Target, a bacterial PilZ domain-containing protein: MKTGDTGVEKRKYVRLDRSVMISYKKAGSSEGYDMTNTKDISKGGTFFFSNVSYPVGTELELLVNFPFRIGKERAKIICKVVNVIKKDKFYGIGVEFIKMDKTVLSELHLFIDNLKKKLGLE

Starting minibinder, 87 residues: SGVEALVRFFEENAENLKEILAESVGPGVADEIYDEIYEAVDAGDPRRAVRVVKRKRREGLLTRRQMDALLITILSMVPEVADEVSQ

The two are predicted to dock like this:
């Protein structure tokens, strides 16, 4: 067990408690995307809401609606479900980002950094 | 507050939401649907927003997926409307 050995442990990536619109589906599926909002988002993952449950380990394809991409193909991120929480009327789905193009990675970082400014965290 | 967060979400995503709605009903009707929901939220009445969403679904102006997404969005920020959503 390694937690707590160096005082307060901080995550590499700050999670921003902001609702961001995303679209998602099971990776490789021919289904259409569903739209939802996040509870929080970071450079390494997000927690969002769905009326569908996914087993931990499921890979999902996310499309993120960056403001600077409107009218363009949406940014695609492949992620893995790491946590599922049953809520009264829906599920909370925690995912970690596992694959994205280099350009999308840069755009994600820019998006998160700009959101930090909007939330007054810098 | 949850209502303030919901207002901000609708304002920040207005164009994207209208584009999604327009895929099913055309841009004029999509704008009307967005405006009715937003007006309820902006007035501080998320229960009315839930009712608008459900009515538009019953009228065939929203798909089930669109209705579900909107209801989850409202409920995730304003849990107090859970009973309205479950109807």
């Amino acid at each position: 067990m390694k937690t707590g050995d160096t005082g307060v442990e901080k995550r590499k990536y700050v999670r921003l408690d902001r609702s961001v619109m995303i679209s998602y589906k099971k990776a490789g599926s021919s289904e259409g995307y569903d739209m939802t909002n996040t509870k929080d988002i970071s450079k390494g993952g997000t927690f969002f809401f769905s009326n569908v449950s996914y087993p931990v380990g499921t890979e999902l394809e996310l499309l993120v609606n960056f403001p600077f991409r409107i009218g363009k193909e949406r940014a695609k991120i492949i992620c893995k479900v790491v946590n599922v929480i049953k809520k009264d009327k829906f599920y909370g789905i925690g995912v970690e980002f596992i694959k994205m193009d280099k350009t999308v990675l840069s755009e994600l970082h820019l998006f998160i950094d700009n959101l930090k400014k909007k939330l007054g965290l810098e | 507050s949850g209502v303030e967060a919901l207002v901000r979400f609708f304002e920040e995503n207005a164009e994207n939401l209208k584009e999604i709605l327009a895929e099913s009903v055309g841009p004029g009707v999509a704008d009307e649907i967005y405006d009715e929901i937003y007006e309820a939220v902006d007035a501080g009445d998320p229960r009315r927003a839930v009712r608008v969403v459900k009515r538009k679904r019953r009228e065939g102006l929203l798909t089930r997926r669109q209705m579900d997404a909107l209801l989850i969005t409202i409920l995730s920020m304003v849990p107090e409307v859970a009973d309205e959503v479950s109807q």

The site ran across target strands bearing Met21, Asp34, Met35, Asn37 and Phe49, bordered by loop residues including Arg18, Asn65, Arg74 and Phe90. The binder's helix 1 lay over target Arg18 and Met21, and its helix 4 reached from target Asp34 to Phe90. Every structure and outcome described here was computed, not measured.

Where p.Phe9Ile + p.Glu12Lys was introduced into helix 1, predicted affinity fell steeply. Binder Phe9 had packed against target Ser19, Met21 and Asn37, and binder Glu12 had formed a salt bridge with target Arg18. The variant could not be placed reliably, and either substitution might have been responsible.

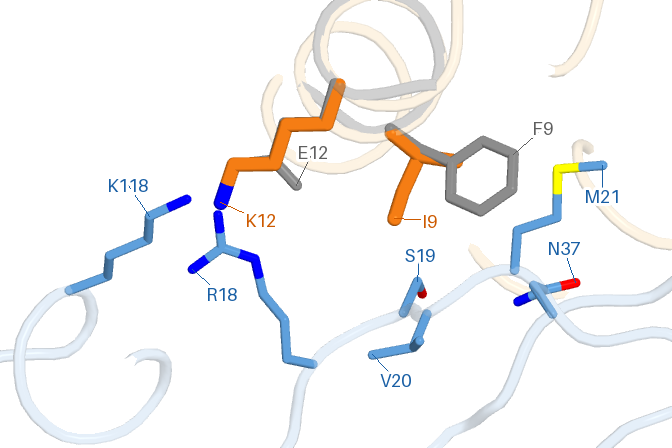
p.Phe9Ile + p.Glu12Lys overlaid on the earlier pose near target Arg18, Met21 and Asn37, with old side chains gray, new ones orange and target residues blue. Throughout, dashed lines are the polar contacts of just the one model drawn; a bond that most other predictions lack is treated as absent in the text.

The predicted consequence of p.Arg65Tyr + p.Ile72Val, in helix 4, was greatly weakened binding. Binder Arg65 had paired with target Asp34 and hydrogen-bonded to the target's Gly32 backbone, while binder Ile72 had rested against target Phe49, Ser50, Asn51 and Phe90. Again, no trustworthy pose emerged.

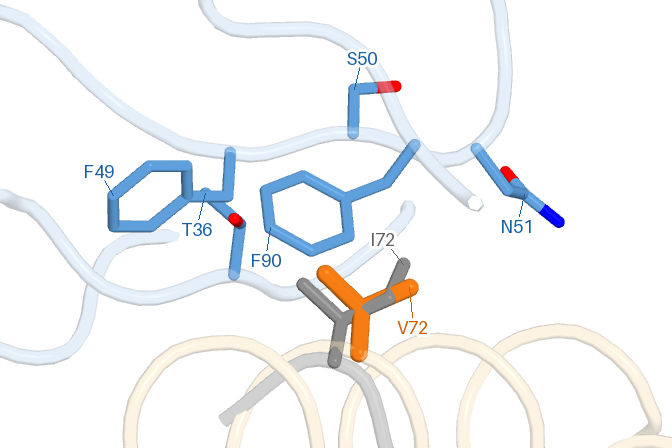
p.Ile72Val beside target Phe49, Ser50, Asn51 and Phe90.

Placed in the starting design, p.Ala14Glu + p.Ile20Tyr shifted predicted binding favorably, and this variant became the current lead. Position 14 made no lasting contact before or after. Binder Tyr20 kept the isoleucine's contact with target Met35 but left Met21, and binder Asn13 gained a hydrogen bond to target Asn65. The tyrosine seemed the likelier contributor, though it was not tested alone.

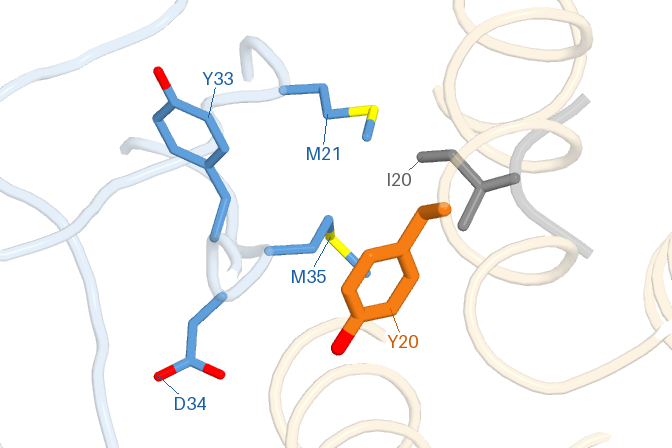
p.Ile20Tyr with target Met21, Tyr33, Asp34 and Met35.

The p.Glu12Lys variant brought neither gain nor loss in predicted binding and was not kept. The salt bridge to target Arg18 vanished, and the lysine only grazed target Asn65. That bridge appeared dispensable, casting suspicion on p.Phe9Ile in the first variant.

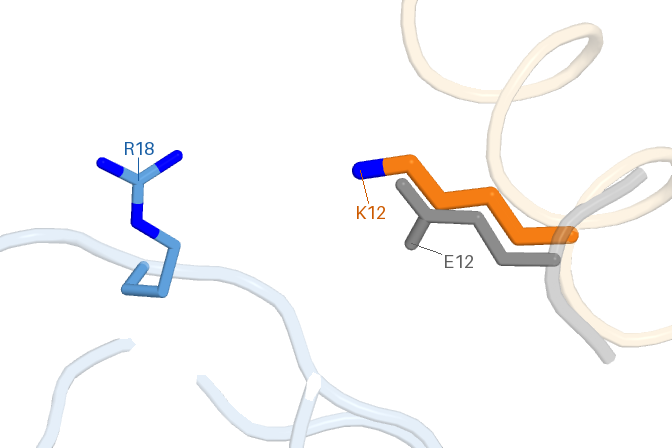
p.Glu12Lys near target Arg18.

The complex bearing p.Leu17Ile was predicted to be much tighter, and it became the current lead. In helix 1, the leucine had touched target Met21 and Met35; the isoleucine touched only Met21. Binder Tyr20 now packed against target Tyr33 and hydrogen-bonded to target Asp34. Branching closer to the backbone may have let the helix seat better.

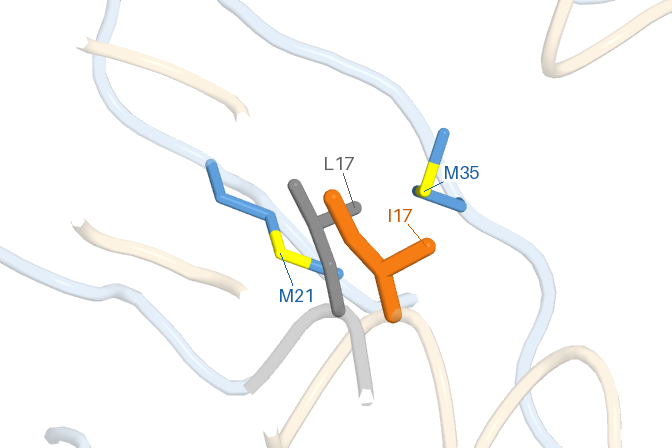
p.Leu17Ile with target Met21 and Met35.

With p.Ile17Phe, predicted affinity dropped sharply. The ring reached both target Met21 and Met35, but binder Tyr20 lost target Tyr33 and binder Asn16 lost target Arg74. The extra bulk probably displaced its neighbors.

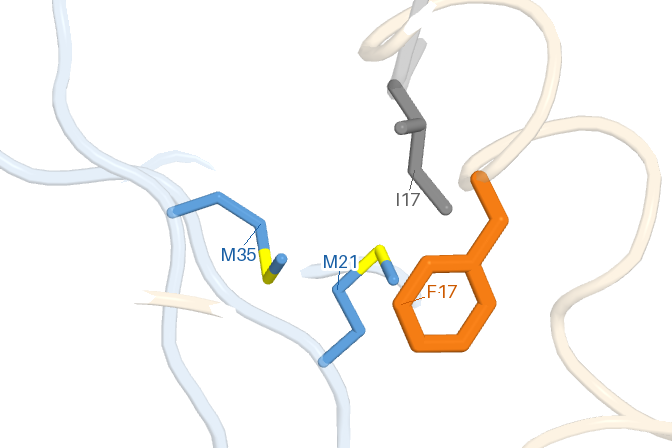
p.Ile17Phe with target Met21 and Met35.

For p.Ile17Asn, the computed result was much weaker binding. The small polar amide hardly reached either target methionine, and binder Tyr20 lost target Tyr33 and Asp34. Position 17 seemed to need both hydrophobicity and a particular shape.

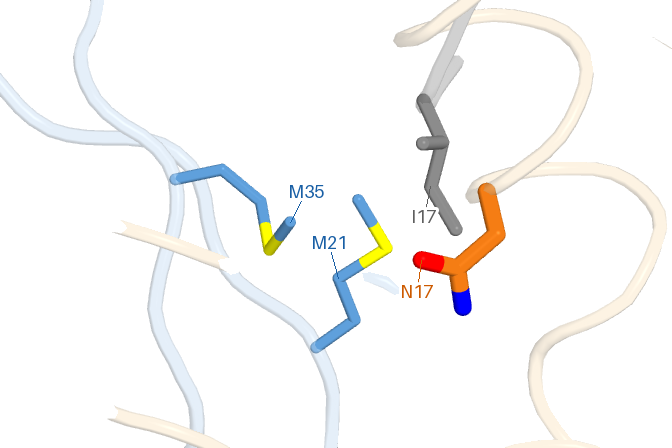
p.Ile17Asn near target Met21 and Met35.

In the current lead, p.Glu12Leu + p.Glu19Tyr shifted predicted binding strongly for the worse. Binder Leu12 packed against target Arg18 in place of the salt bridge, while binder Tyr19 lost the glutamate's faint contact with target Arg74. Since position 12 had tolerated lysine, losing its bridge seemed an insufficient explanation, but the substitutions were not separated.

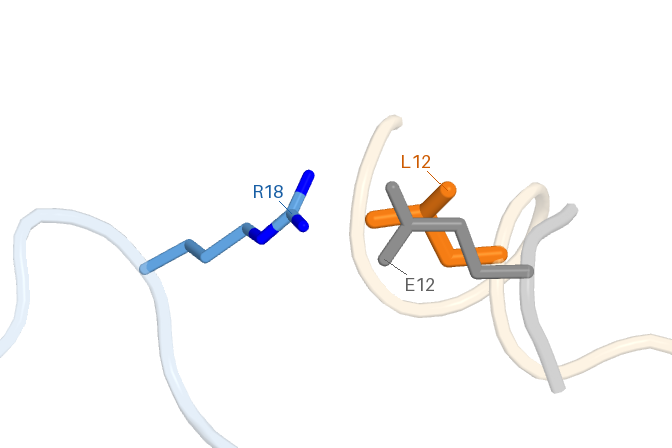
p.Glu12Leu beside target Arg18.

The p.Asn13Lys variant was discarded, with far poorer predicted binding. Lysine still touched target Met21 but lost the hydrogen bond to target Asn65, and binder Ile17 came away from Met21. A positive charge may have been unwelcome on this partly hydrophobic surface flanked by arginines.

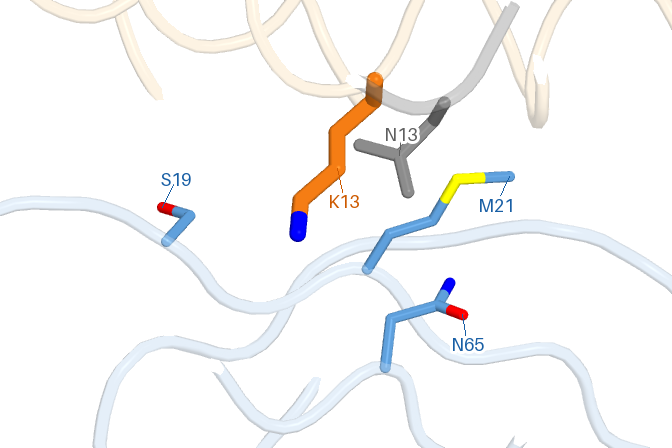
p.Asn13Lys with target Ser19, Met21 and Asn65.

The complex bearing p.Leu70Trp + p.Ser76Gln was predicted to be looser. In helix 4, Trp70 packed against target Met35, which the leucine had only brushed. Binder Gln76 kept the serine's hydrogen bond to target Asn37 and added contact with target Phe49. Binder Tyr20 and Met77 lost interactions, however, so the larger side chains may have disturbed the fit.

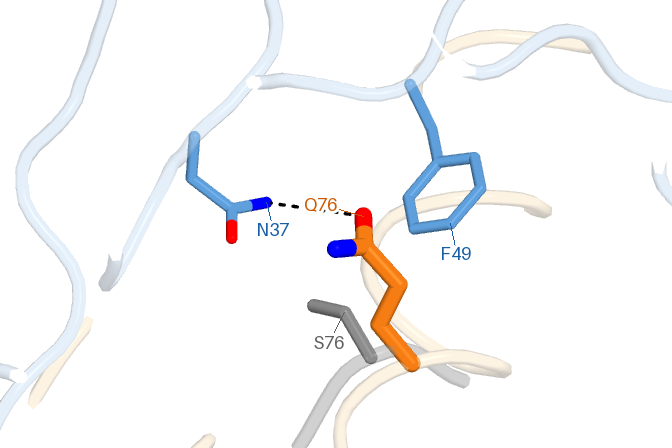
p.Ser76Gln with target Asn37 and Phe49.

Where p.Asn13Trp + p.Ile72Val was made, predicted affinity was preserved, and the current lead stood. Binder Trp13 traded the hydrogen bond to target Asn65 for one to the target's Ser19 backbone, and covered target Val20, Met21 and Asn65. Binder Val72 retained target Ser50 and Phe90 and added Phe49 and Asn51. Valine's acceptance here pointed toward p.Arg65Tyr in the second variant, although the tryptophan could have masked a cost.

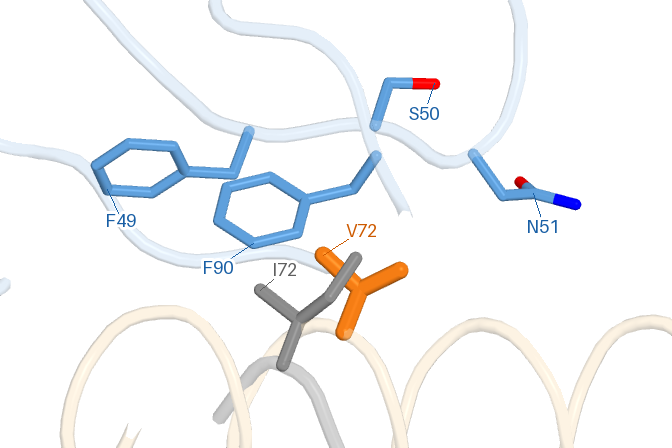
p.Ile72Val with target Phe49, Ser50, Asn51 and Phe90.

The predicted consequence of p.Phe9Leu was severely weakened binding. Leucine retained target Ser19, Met21 and Asn37 and even added Val20, yet binder Asn16 lost target Met21 and binder Tyr20 lost target Tyr33. The broad phenyl ring probably positioned helix 1 in a way leucine could not.

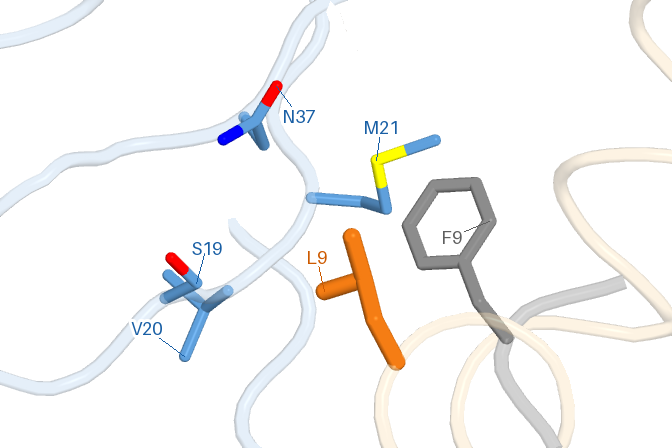
p.Phe9Leu with target Ser19, Val20, Met21 and Asn37.

Placed in the current lead, p.Asn16Tyr improved predicted binding and was carried forward. The asparagine had touched target Met21 and Arg74; the tyrosine kept both and reached target Asn65. An aromatic ring can lie against methionine and arginine alike, which plausibly suited this spot on helix 1.

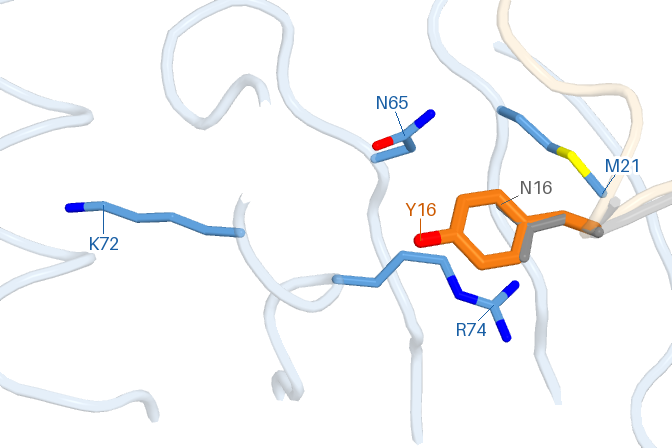
p.Asn16Tyr with target Met21, Asn65, Lys72 and Arg74.

The p.Tyr20Phe variant was computed to bind about as well and was not adopted. Phenylalanine still packed against target Asp34 and Met35, but lost Tyr33 and the hydrogen bond to Asp34. Those interactions evidently added little, so they probably did not explain the earlier outcomes they had accompanied.

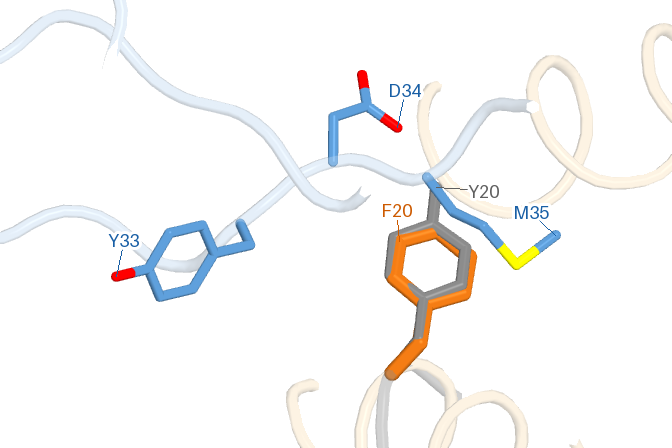
p.Tyr20Phe with target Tyr33, Asp34 and Met35.

The complex bearing p.Arg8Asp was likely looser, according to the prediction. In helix 1, Arg8 had packed against target Arg18 despite their like charges; the short aspartate made no persistent contact. Arginines can stack, and that packing may have outweighed the repulsion.

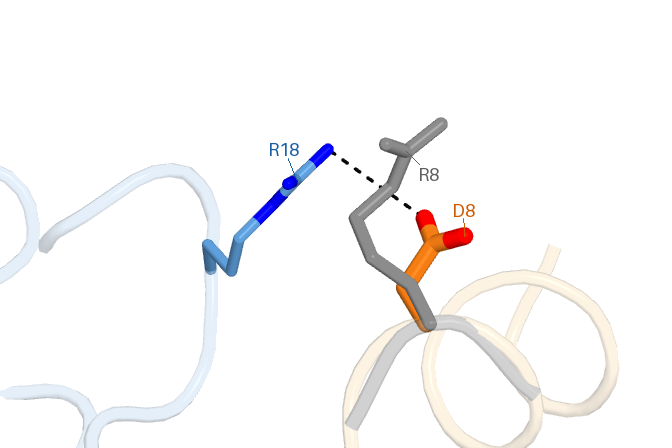
p.Arg8Asp near target Arg18.

With p.Arg64Leu, predicted affinity held steady, and the current lead was retained. This helix 4 arginine had only skimmed target Asn51, and the leucine made no stable contact, as expected of a peripheral position.

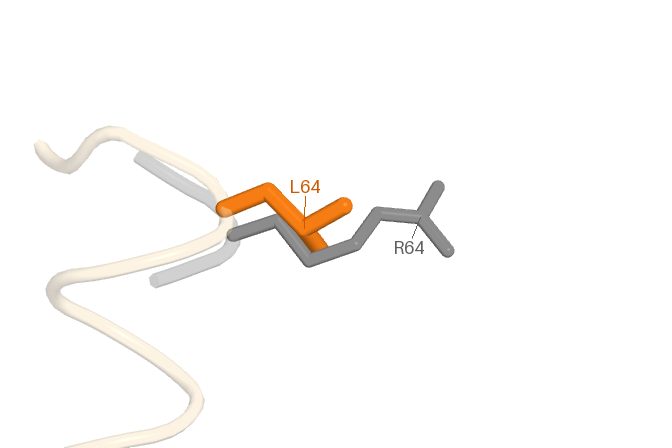
p.Arg64Leu, with no target residue near enough to be drawn.

For p.Phe9His + p.Tyr20Ser, the computed result was much weaker binding. Binder His9 kept only target Met21, and binder Ser20 only target Met35. Both positions had become smaller and more polar, presumably sacrificing packing, though their separate costs were unknown.

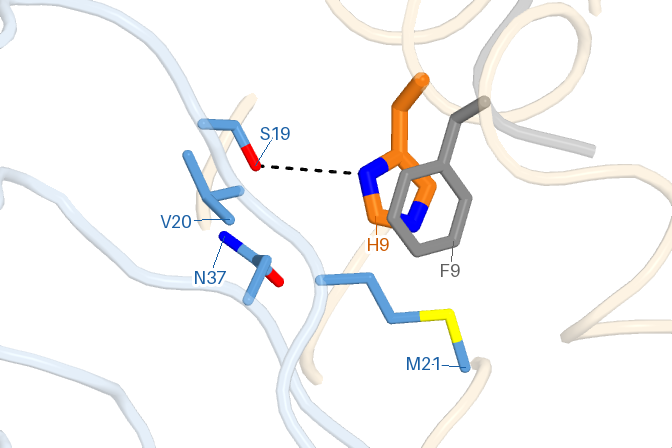
p.Phe9His with target Ser19, Val20, Met21 and Asn37.

In the current lead, p.Asn13Leu + p.Leu70Phe shifted predicted binding unfavorably. Binder Leu13 touched target Met21 and Asn65 without the hydrogen bond, and binder Phe70 lay against target Met35, as the leucine had. Binder Tyr16 lost target Asn65 and binder Ile17 lost target Met21. Either the missing bond or crowding by the ring could have contributed.

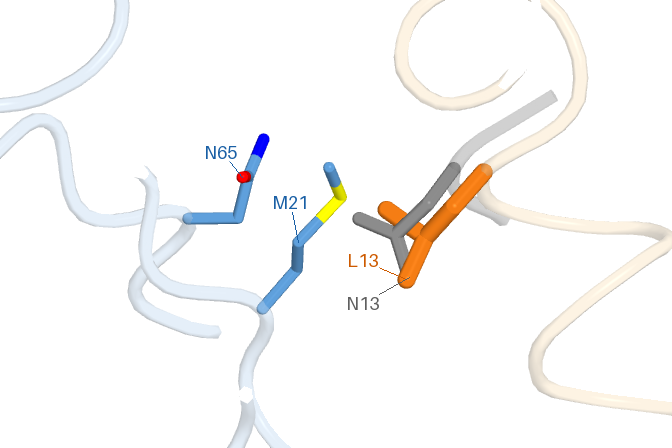
p.Asn13Leu with target Met21 and Asn65.

The best design carried p.Ala14Glu + p.Asn16Tyr + p.Leu17Ile + p.Ile20Tyr. It had a confidently modelled interface and was predicted to bind far better than the starting design.

Final sequence: SGVEALVRFFEENEEYIKEYLAESVGPGVADEIYDEIYEAVDAGDPRRAVRVVKRKRREGLLTRRQMDALLITILSMVPEVADEVSQ

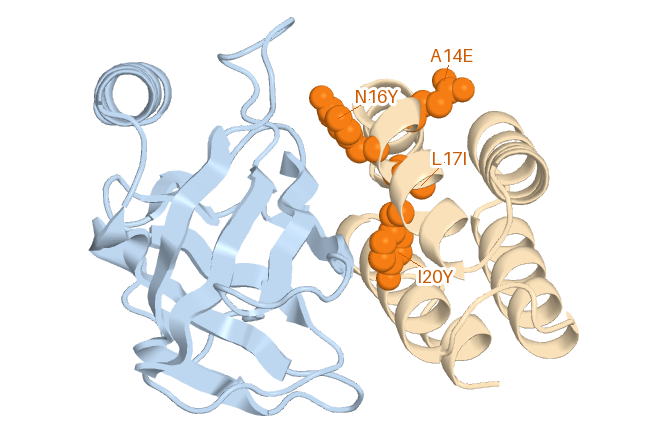
The final complex, with the target pale blue, the binder pale orange and the substituted side chains as orange spheres.

The predictions favored a binder whose helix 1 fitted closely over target Met21 and Met35. That meant phenylalanine at binder position 9, isoleucine at 17, tyrosine at 16 reaching target Asn65 and Arg74, and an aromatic ring at 20, with or without its hydroxyl. Binder Asn13 supplied a hydrogen bond to target Asn65, and arginine at 8 fared better than aspartate beside target Arg18. Binder positions 12 and 64 each tolerated a change of charge.

On helix 4, the favored design kept Arg65 paired with target Asp34, a branched hydrophobic residue at 72 against target Phe49 and Phe90, and hydrogen bonds from Asp68 and Ser76 to target Asn51 and Asn37, though none of these was tested alone. The predictions argued against replacing binder Phe9, placing lysine at 13, putting a bulky ring or polar amide at 17 and, less certainly, enlarging position 70. Added contacts often accompanied poorer predicted binding when neighboring residues lost theirs.